Ranking minibinder mutants against an acyl-CoA hydrolase

The target is acyl-CoA hydrolase from Ligilactobacillus saerimneri.

Target sequence: MSQSFTCHDTRITSSYRLLASDLNEHNTVYGGHLLSILDGVASLSASRIAPSQMVTAAVDHYDFIHPFTLNDMLTITTYVSGVGTRSLEVFAKLTGERLDTHKHFLGGTAFLTFVLLDQAATLPAVVPQTTEERAICAGYFDRKQKQQAYRENLPWSTLEI

Starting binder sequence: DEGKRKVRAAIEELLDFMEKNSPVPKEDVEFFREELELVKKIGLEEYVSFLNRLKNYFEDKLQ

Structure prediction before any mutation:
Amino acid sequence: MSQSFTCHDTRITSSYRLLASDLNEHNTVYGGHLLSILDGVASLSASRIAPSQMVTAAVDHYDFIHPFTLNDMLTITTYVSGVGTRSLEVFAKLTGERLDTHKHFLGGTAFLTFVLLDQAATLPAVVPQTTEERAICAGYFDRKQKQQAYRENLPWSTLEI
Amino acid sequence: DEGKRKVRAAIEELLDFMEKNSPVPKEDVEFFREELELVKKIGLEEYVSFLNRLKNYFEDKLQ
């Protein structure tokens, strides 16, 4: 059984036609709907290398670059972009194609963190091959450190429930 | 500390060895060297995990 993977081995690509029922009052796709699709697609990338069950721990960041509207095809591409001891990061890019003009655009990017439920399990290496993949993977440890610093500035134990 | 220095030395030695072996792409070795520079900002557990992932990667390439 393989002990290492490439980003491509973890890549998932899904495309969707956007419908009027997907739009909010501003005639753009609901952010919550995008997040639901995104989490589902990203979890498949994590599943490609996971030795046991993983769960979404965070949507670390989402950049809303360009909205999606009626007559857009949404394509979500995900791949594993970093591996830690008990967690992994998935990068997602959301691209669009205007179906009437065939123009392509970048609608957003995201990073999600998945964690192993089984404390004994370990994660394999994932290596980039393309220029994009290398750039994205090179940032993983800096992104991880920033997430740790964010959590330290708002410790969950201080929140009233 | 002493644990981090030992593990880092092992990682660097493995990377040097991988760089000289033909089945390992040079781009992959460079990726791991760049990751090593960033991982040293993190605790010993992550160093050990990194070394283990690197060993497994190398074994896969030798097969």

Every structure and effect on binding described here comes from computation, not experiment.

Q: The starting binder is the first reference. Its L38, in helix 2, rests against target F141. How does mutating L to G at position 38 change affinity?

A: Predicted affinity rises greatly, and this mutant becomes the reference. G38 only grazes F141, binder S49 gains a hydrogen bond to target T85, and binder F31 loses contact with target C137. Removing the bulky leucine may let the binder settle more comfortably.

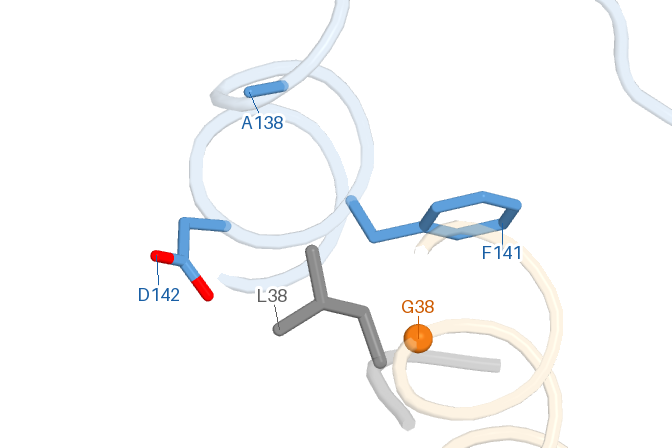
L to G at position 38, with the old side chain gray, the new residue orange, and target A138, F141 and D142 blue. Each close-up shows one of several predicted models, with close polar atoms joined by dashes; the discussion ignores those that don't recur across predictions.

Q: Binder K41, in a loop, lies against target Q145. Does K to S at position 41 loosen the binder's hold?

A: Yes, the predicted hold is weaker, so K41 stays. Serine hardly reaches Q145, suggesting that the length of lysine is useful here.

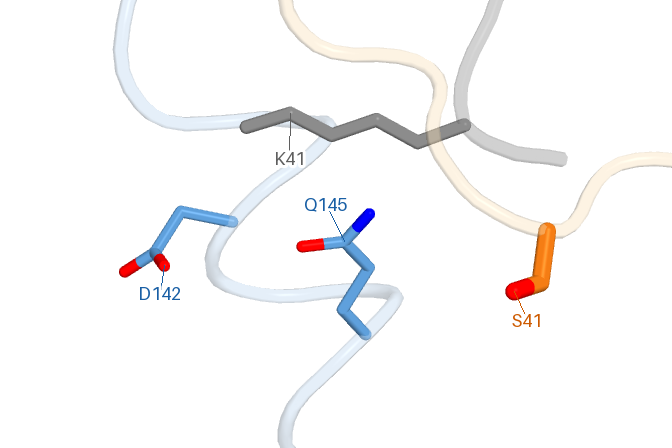
K to S at position 41, with target D142 and Q145.

Q: Binder Y57, in helix 3, touches target S4 and V127. What does Y to F at position 57 do to binding?

A: Computed binding is about unchanged, and Y57 stays. Phenylalanine keeps both contacts and adds target A125, while binder D60 loses a hydrogen bond to the backbone of target Q3. The tyrosine hydroxyl appears dispensable.

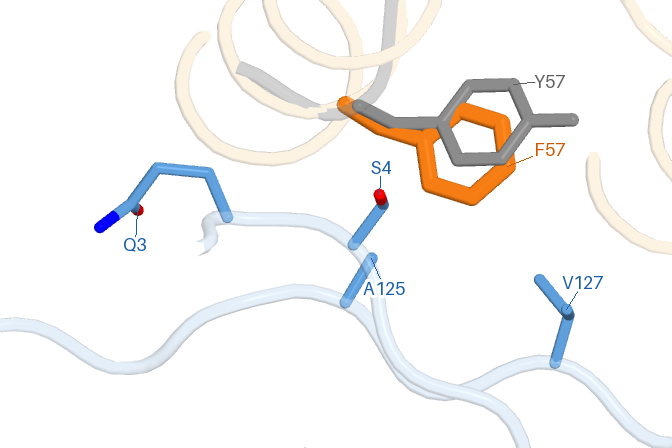
Y to F at position 57, with target S4, A125 and V127.

Q: Binder D28, in helix 2, grazes target V127 and P128. Does D to R at position 28 damage the interface?

A: Yes, predicted binding suffers greatly, and the mutation is dropped. The mutant cannot be placed reliably on the target, so its contacts are unknown. Reversed charge or added bulk could be responsible.

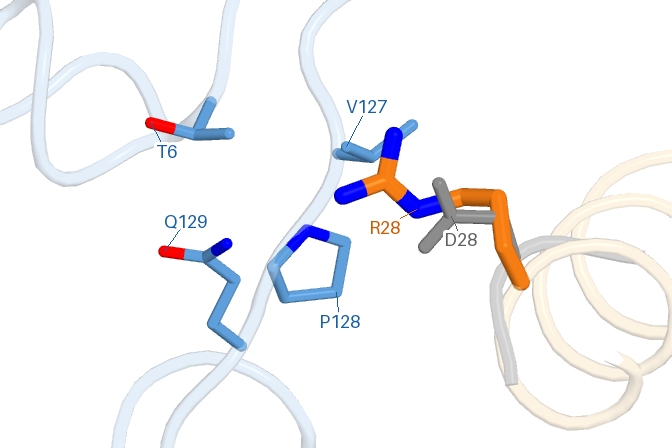
D to R at position 28, overlaid on the reference pose, with target V127 and P128.

Q: Binder V39, in the loop after helix 2, contacts target F141. How would V to M at position 39 change the interaction?

A: It is predicted to strengthen it, making this mutant the reference. M39 still meets F141, and binder F31 regains target C137, although binder I42 leaves F141 and binder S49 loses its hydrogen bond to target T85. The longer, flexible methionine may fit the aromatic ring better.

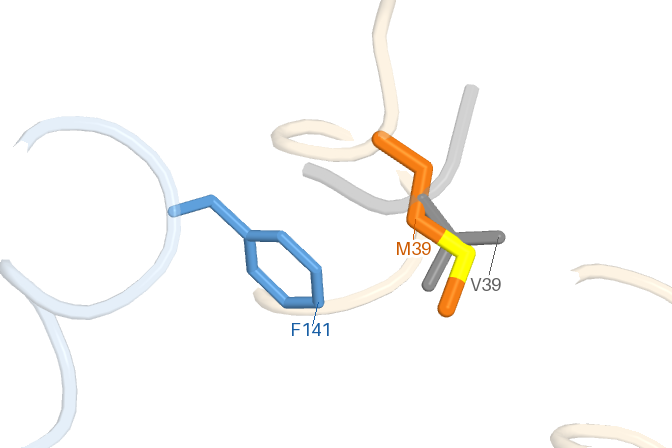
V to M at position 39, with target F141.

Q: Binder D60, in helix 3, touches target Q3 and S4 and hydrogen-bonds to the latter. Should the mutant with D to I at position 60 bind worse than the reference?

A: Yes, it is expected to bind far worse, so D60 stays. Isoleucine touches target S2, Q3 and S4, but the hydrogen bond disappears and binder N56 leaves Q3. Nonpolar contact seems a poor substitute on this polar stretch.

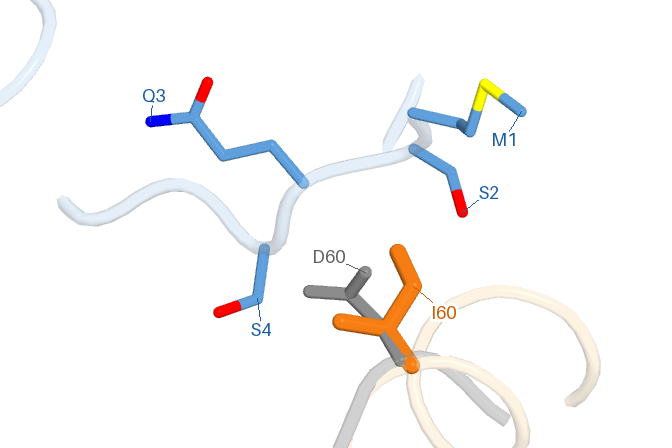
D to I at position 60, with target S2, Q3 and S4.

Q: Binder E45, in helix 3, sits against target T85. How does E to K at position 45 change affinity?

A: Predicted affinity falls sharply, and E45 stays. No dependable model of the complex emerges. One possibility is that nearby target R86 favors an acid and repels lysine.

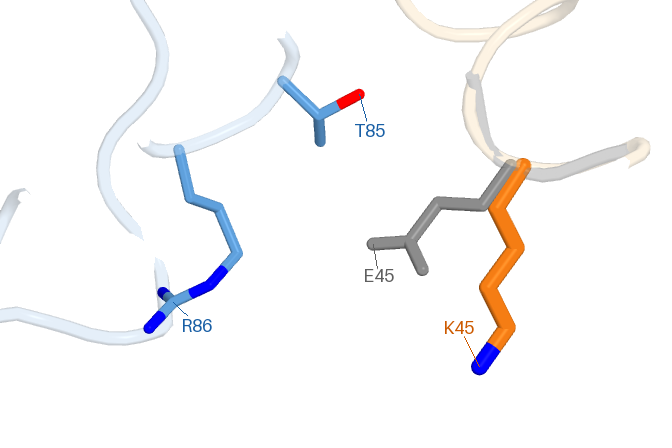
E to K at position 45, overlaid on the reference pose, with target T85 and R86.

Q: Binder F31, in helix 2, nestles among target V127, P128 and C137. Does F to Y at position 31 reduce the binder's hold?

A: Yes, the computed hold is much weaker, so F31 stays. The mutant's position on the target is uncertain. The added hydroxyl may crowd this largely nonpolar patch or be buried without a hydrogen-bonding partner.

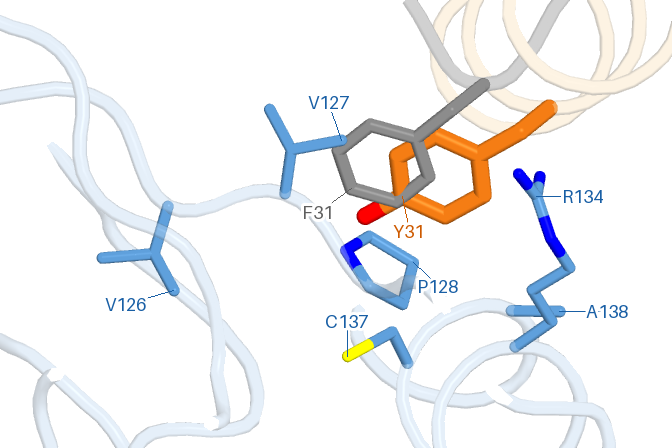
F to Y at position 31, with target V127, P128 and C137.

Q: In the current reference, binder D28 rests on target V127. What does D to T at position 28 do to binding?

A: It severely impairs predicted binding and is dropped. There is no trustworthy bound structure to inspect. Since small, neutral threonine and large, positive arginine both fare badly, loss of the acid is a likelier cause than bulk.

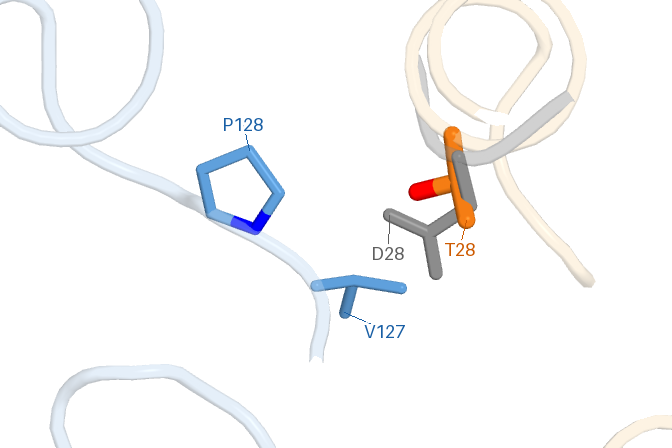
D to T at position 28, overlaid on the reference pose, with target V127 and P128.

Q: Binder N56, in helix 3, touches target Q3. Does N to R at position 56 harm the interface?

A: Yes, modelled binding suffers, so N56 stays. Arginine still meets Q3, but binder D60 no longer packs against target S4. The larger, charged side chain may disturb the fit one helical turn away.

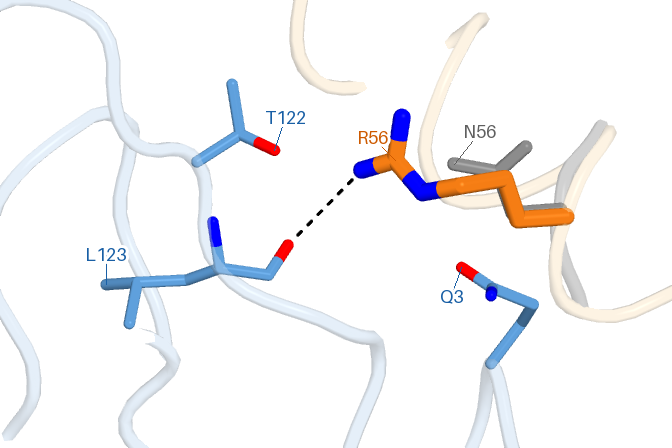
N to R at position 56, with target Q3, T122 and L123.

Q: Binder E46, in helix 3, hydrogen-bonds to target T85. How would E to T at position 46 change the interaction?

A: It is predicted to weaken it greatly, and E46 stays. No convincing bound arrangement is found. Threonine may be too short to reach T85, and it lacks the charge to pair with target K144, as E46 does in the starting binder.

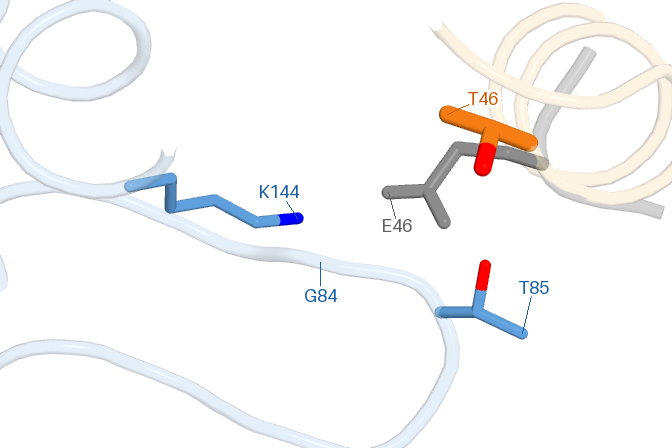
E to T at position 46, with target G84, T85 and K144.

Q: Binder E35, in helix 2, lies against target F141. Should the mutant with E to Q at position 35 bind worse than the reference?

A: No, it is expected to bind better, and it becomes the reference. Q35 keeps the F141 contact, binder S49 regains its hydrogen bond to target T85, and binder R53 trades target L123 for A125. A neutral amide is probably easier to bury against an aromatic ring than a carboxylate is.

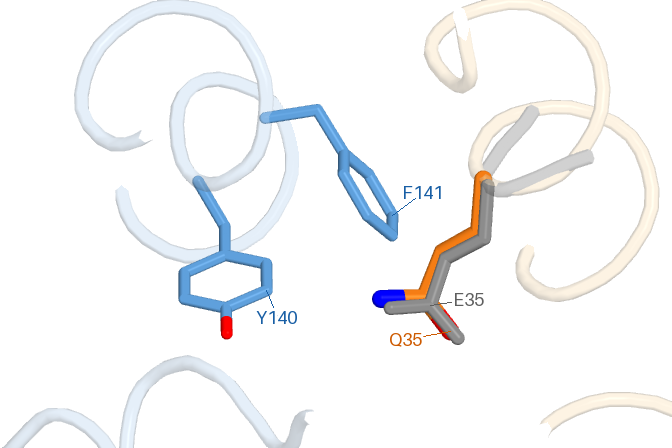
E to Q at position 35, with target Y140 and F141.

Q: Binder D60 now touches target Q3 and hydrogen-bonds to target S4. How does D to K at position 60 change affinity?

A: Predicted affinity drops, so D60 stays. Lysine keeps the Q3 contact without the hydrogen bond, and binder N56 loses Q3. Isoleucine causes the same two losses, suggesting that aspartate anchors this end of helix 3.

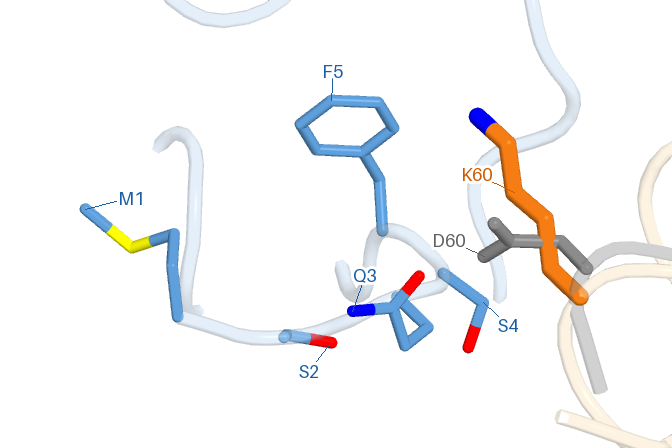
D to K at position 60, with target Q3 and S4.

Q: Binder E27, in helix 2, only brushes target R134. Does E to Y at position 27 loosen the binder's hold?

A: No, the predicted hold is about the same, and the reference stands. Tyrosine lies against target Q129 and R134, and binder E34 gains a salt bridge to R134. The contacts do not explain why these additions bring no gain.

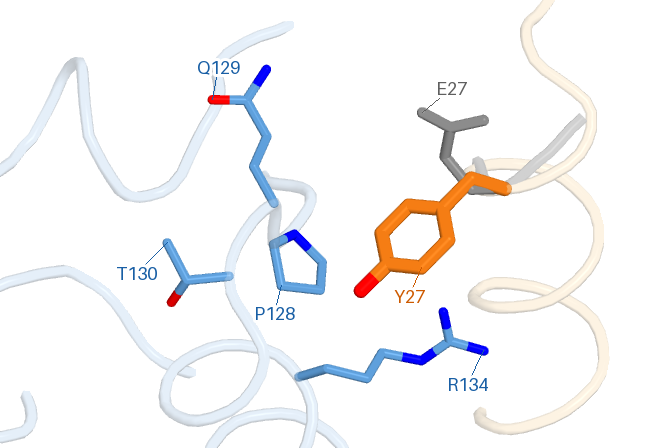
E to Y at position 27, with target Q129 and R134.

Q: With binder E27 still just within reach of target R134, what does E to K at position 27 do to binding?

A: It leaves computed binding about unchanged, and E27 stays. Lysine also only skims R134, so this position is probably too peripheral for its charge to matter.

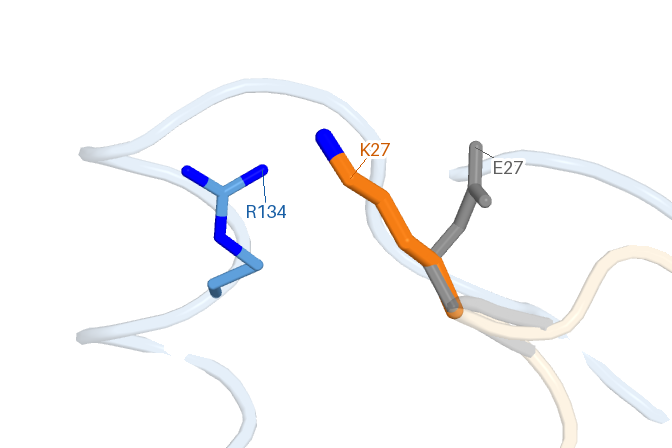
E to K at position 27, with target R134.

Q: Binder D28 still contacts target V127. Does D to E at position 28 damage the interface?

A: No, predicted binding holds at about the same level, and D28 stays. Glutamate keeps the V127 contact, and binder D60 gains a hydrogen bond to the backbone of target Q3. Alongside the arginine and threonine mutants, this suggests that negative charge matters more than length, though contact with a valine does not explain why.

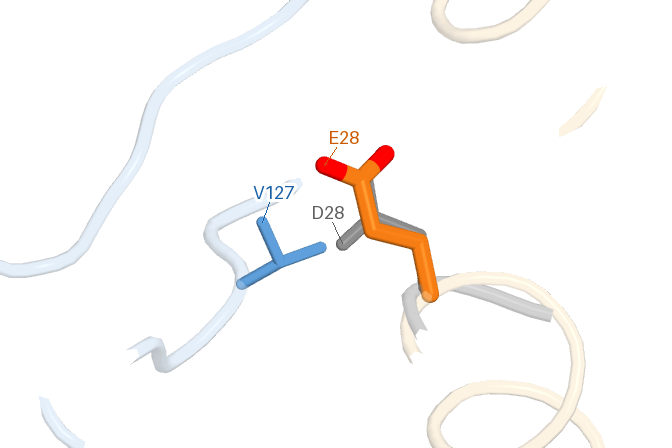
D to E at position 28, with target V127.

The best design carries L to G at position 38, V to M at position 39 and E to Q at position 35. It is predicted to bind far better than the starting binder, and its interface is modelled with confidence.

Final binder sequence: DEGKRKVRAAIEELLDFMEKNSPVPKEDVEFFREQLEGMKKIGLEEYVSFLNRLKNYFEDKLQ

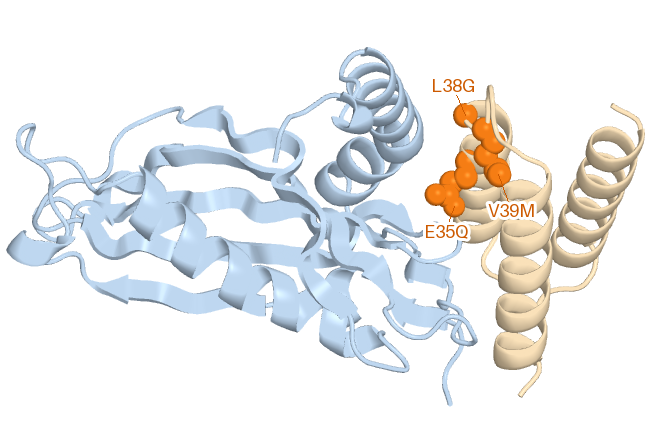
The final complex, with the target pale blue, the binder pale orange and the mutated positions 35, 38 and 39 as orange spheres.

Around target F141, the predictions favor a binder with a neutral amide at 35, a flexible nonpolar side chain at 39, and glycine over leucine at 38. In the final model, the backbone at binder positions 38 and 40 hydrogen-bonds to target Q145, and lysine is preferred to serine at neighboring position 41. The target patch of V127, P128 and C137 favors phenylalanine at binder position 31, with an acid nearby at 28.

Along binder helix 3, the predictions favor glutamates at 45 and 46 beside target T85, asparagine at 56 against target Q3, and aspartate at 60 bonding to target S4. Binder R53 hydrogen-bonds to the backbone of target V83 and G84, though no mutant tests it. Position 57 accepts tyrosine or phenylalanine, and 27 tolerates varied chemistry. The changes to avoid are removing the acids at 28, 45, 46 or 60, adding a hydroxyl at 31, and placing arginine at 56.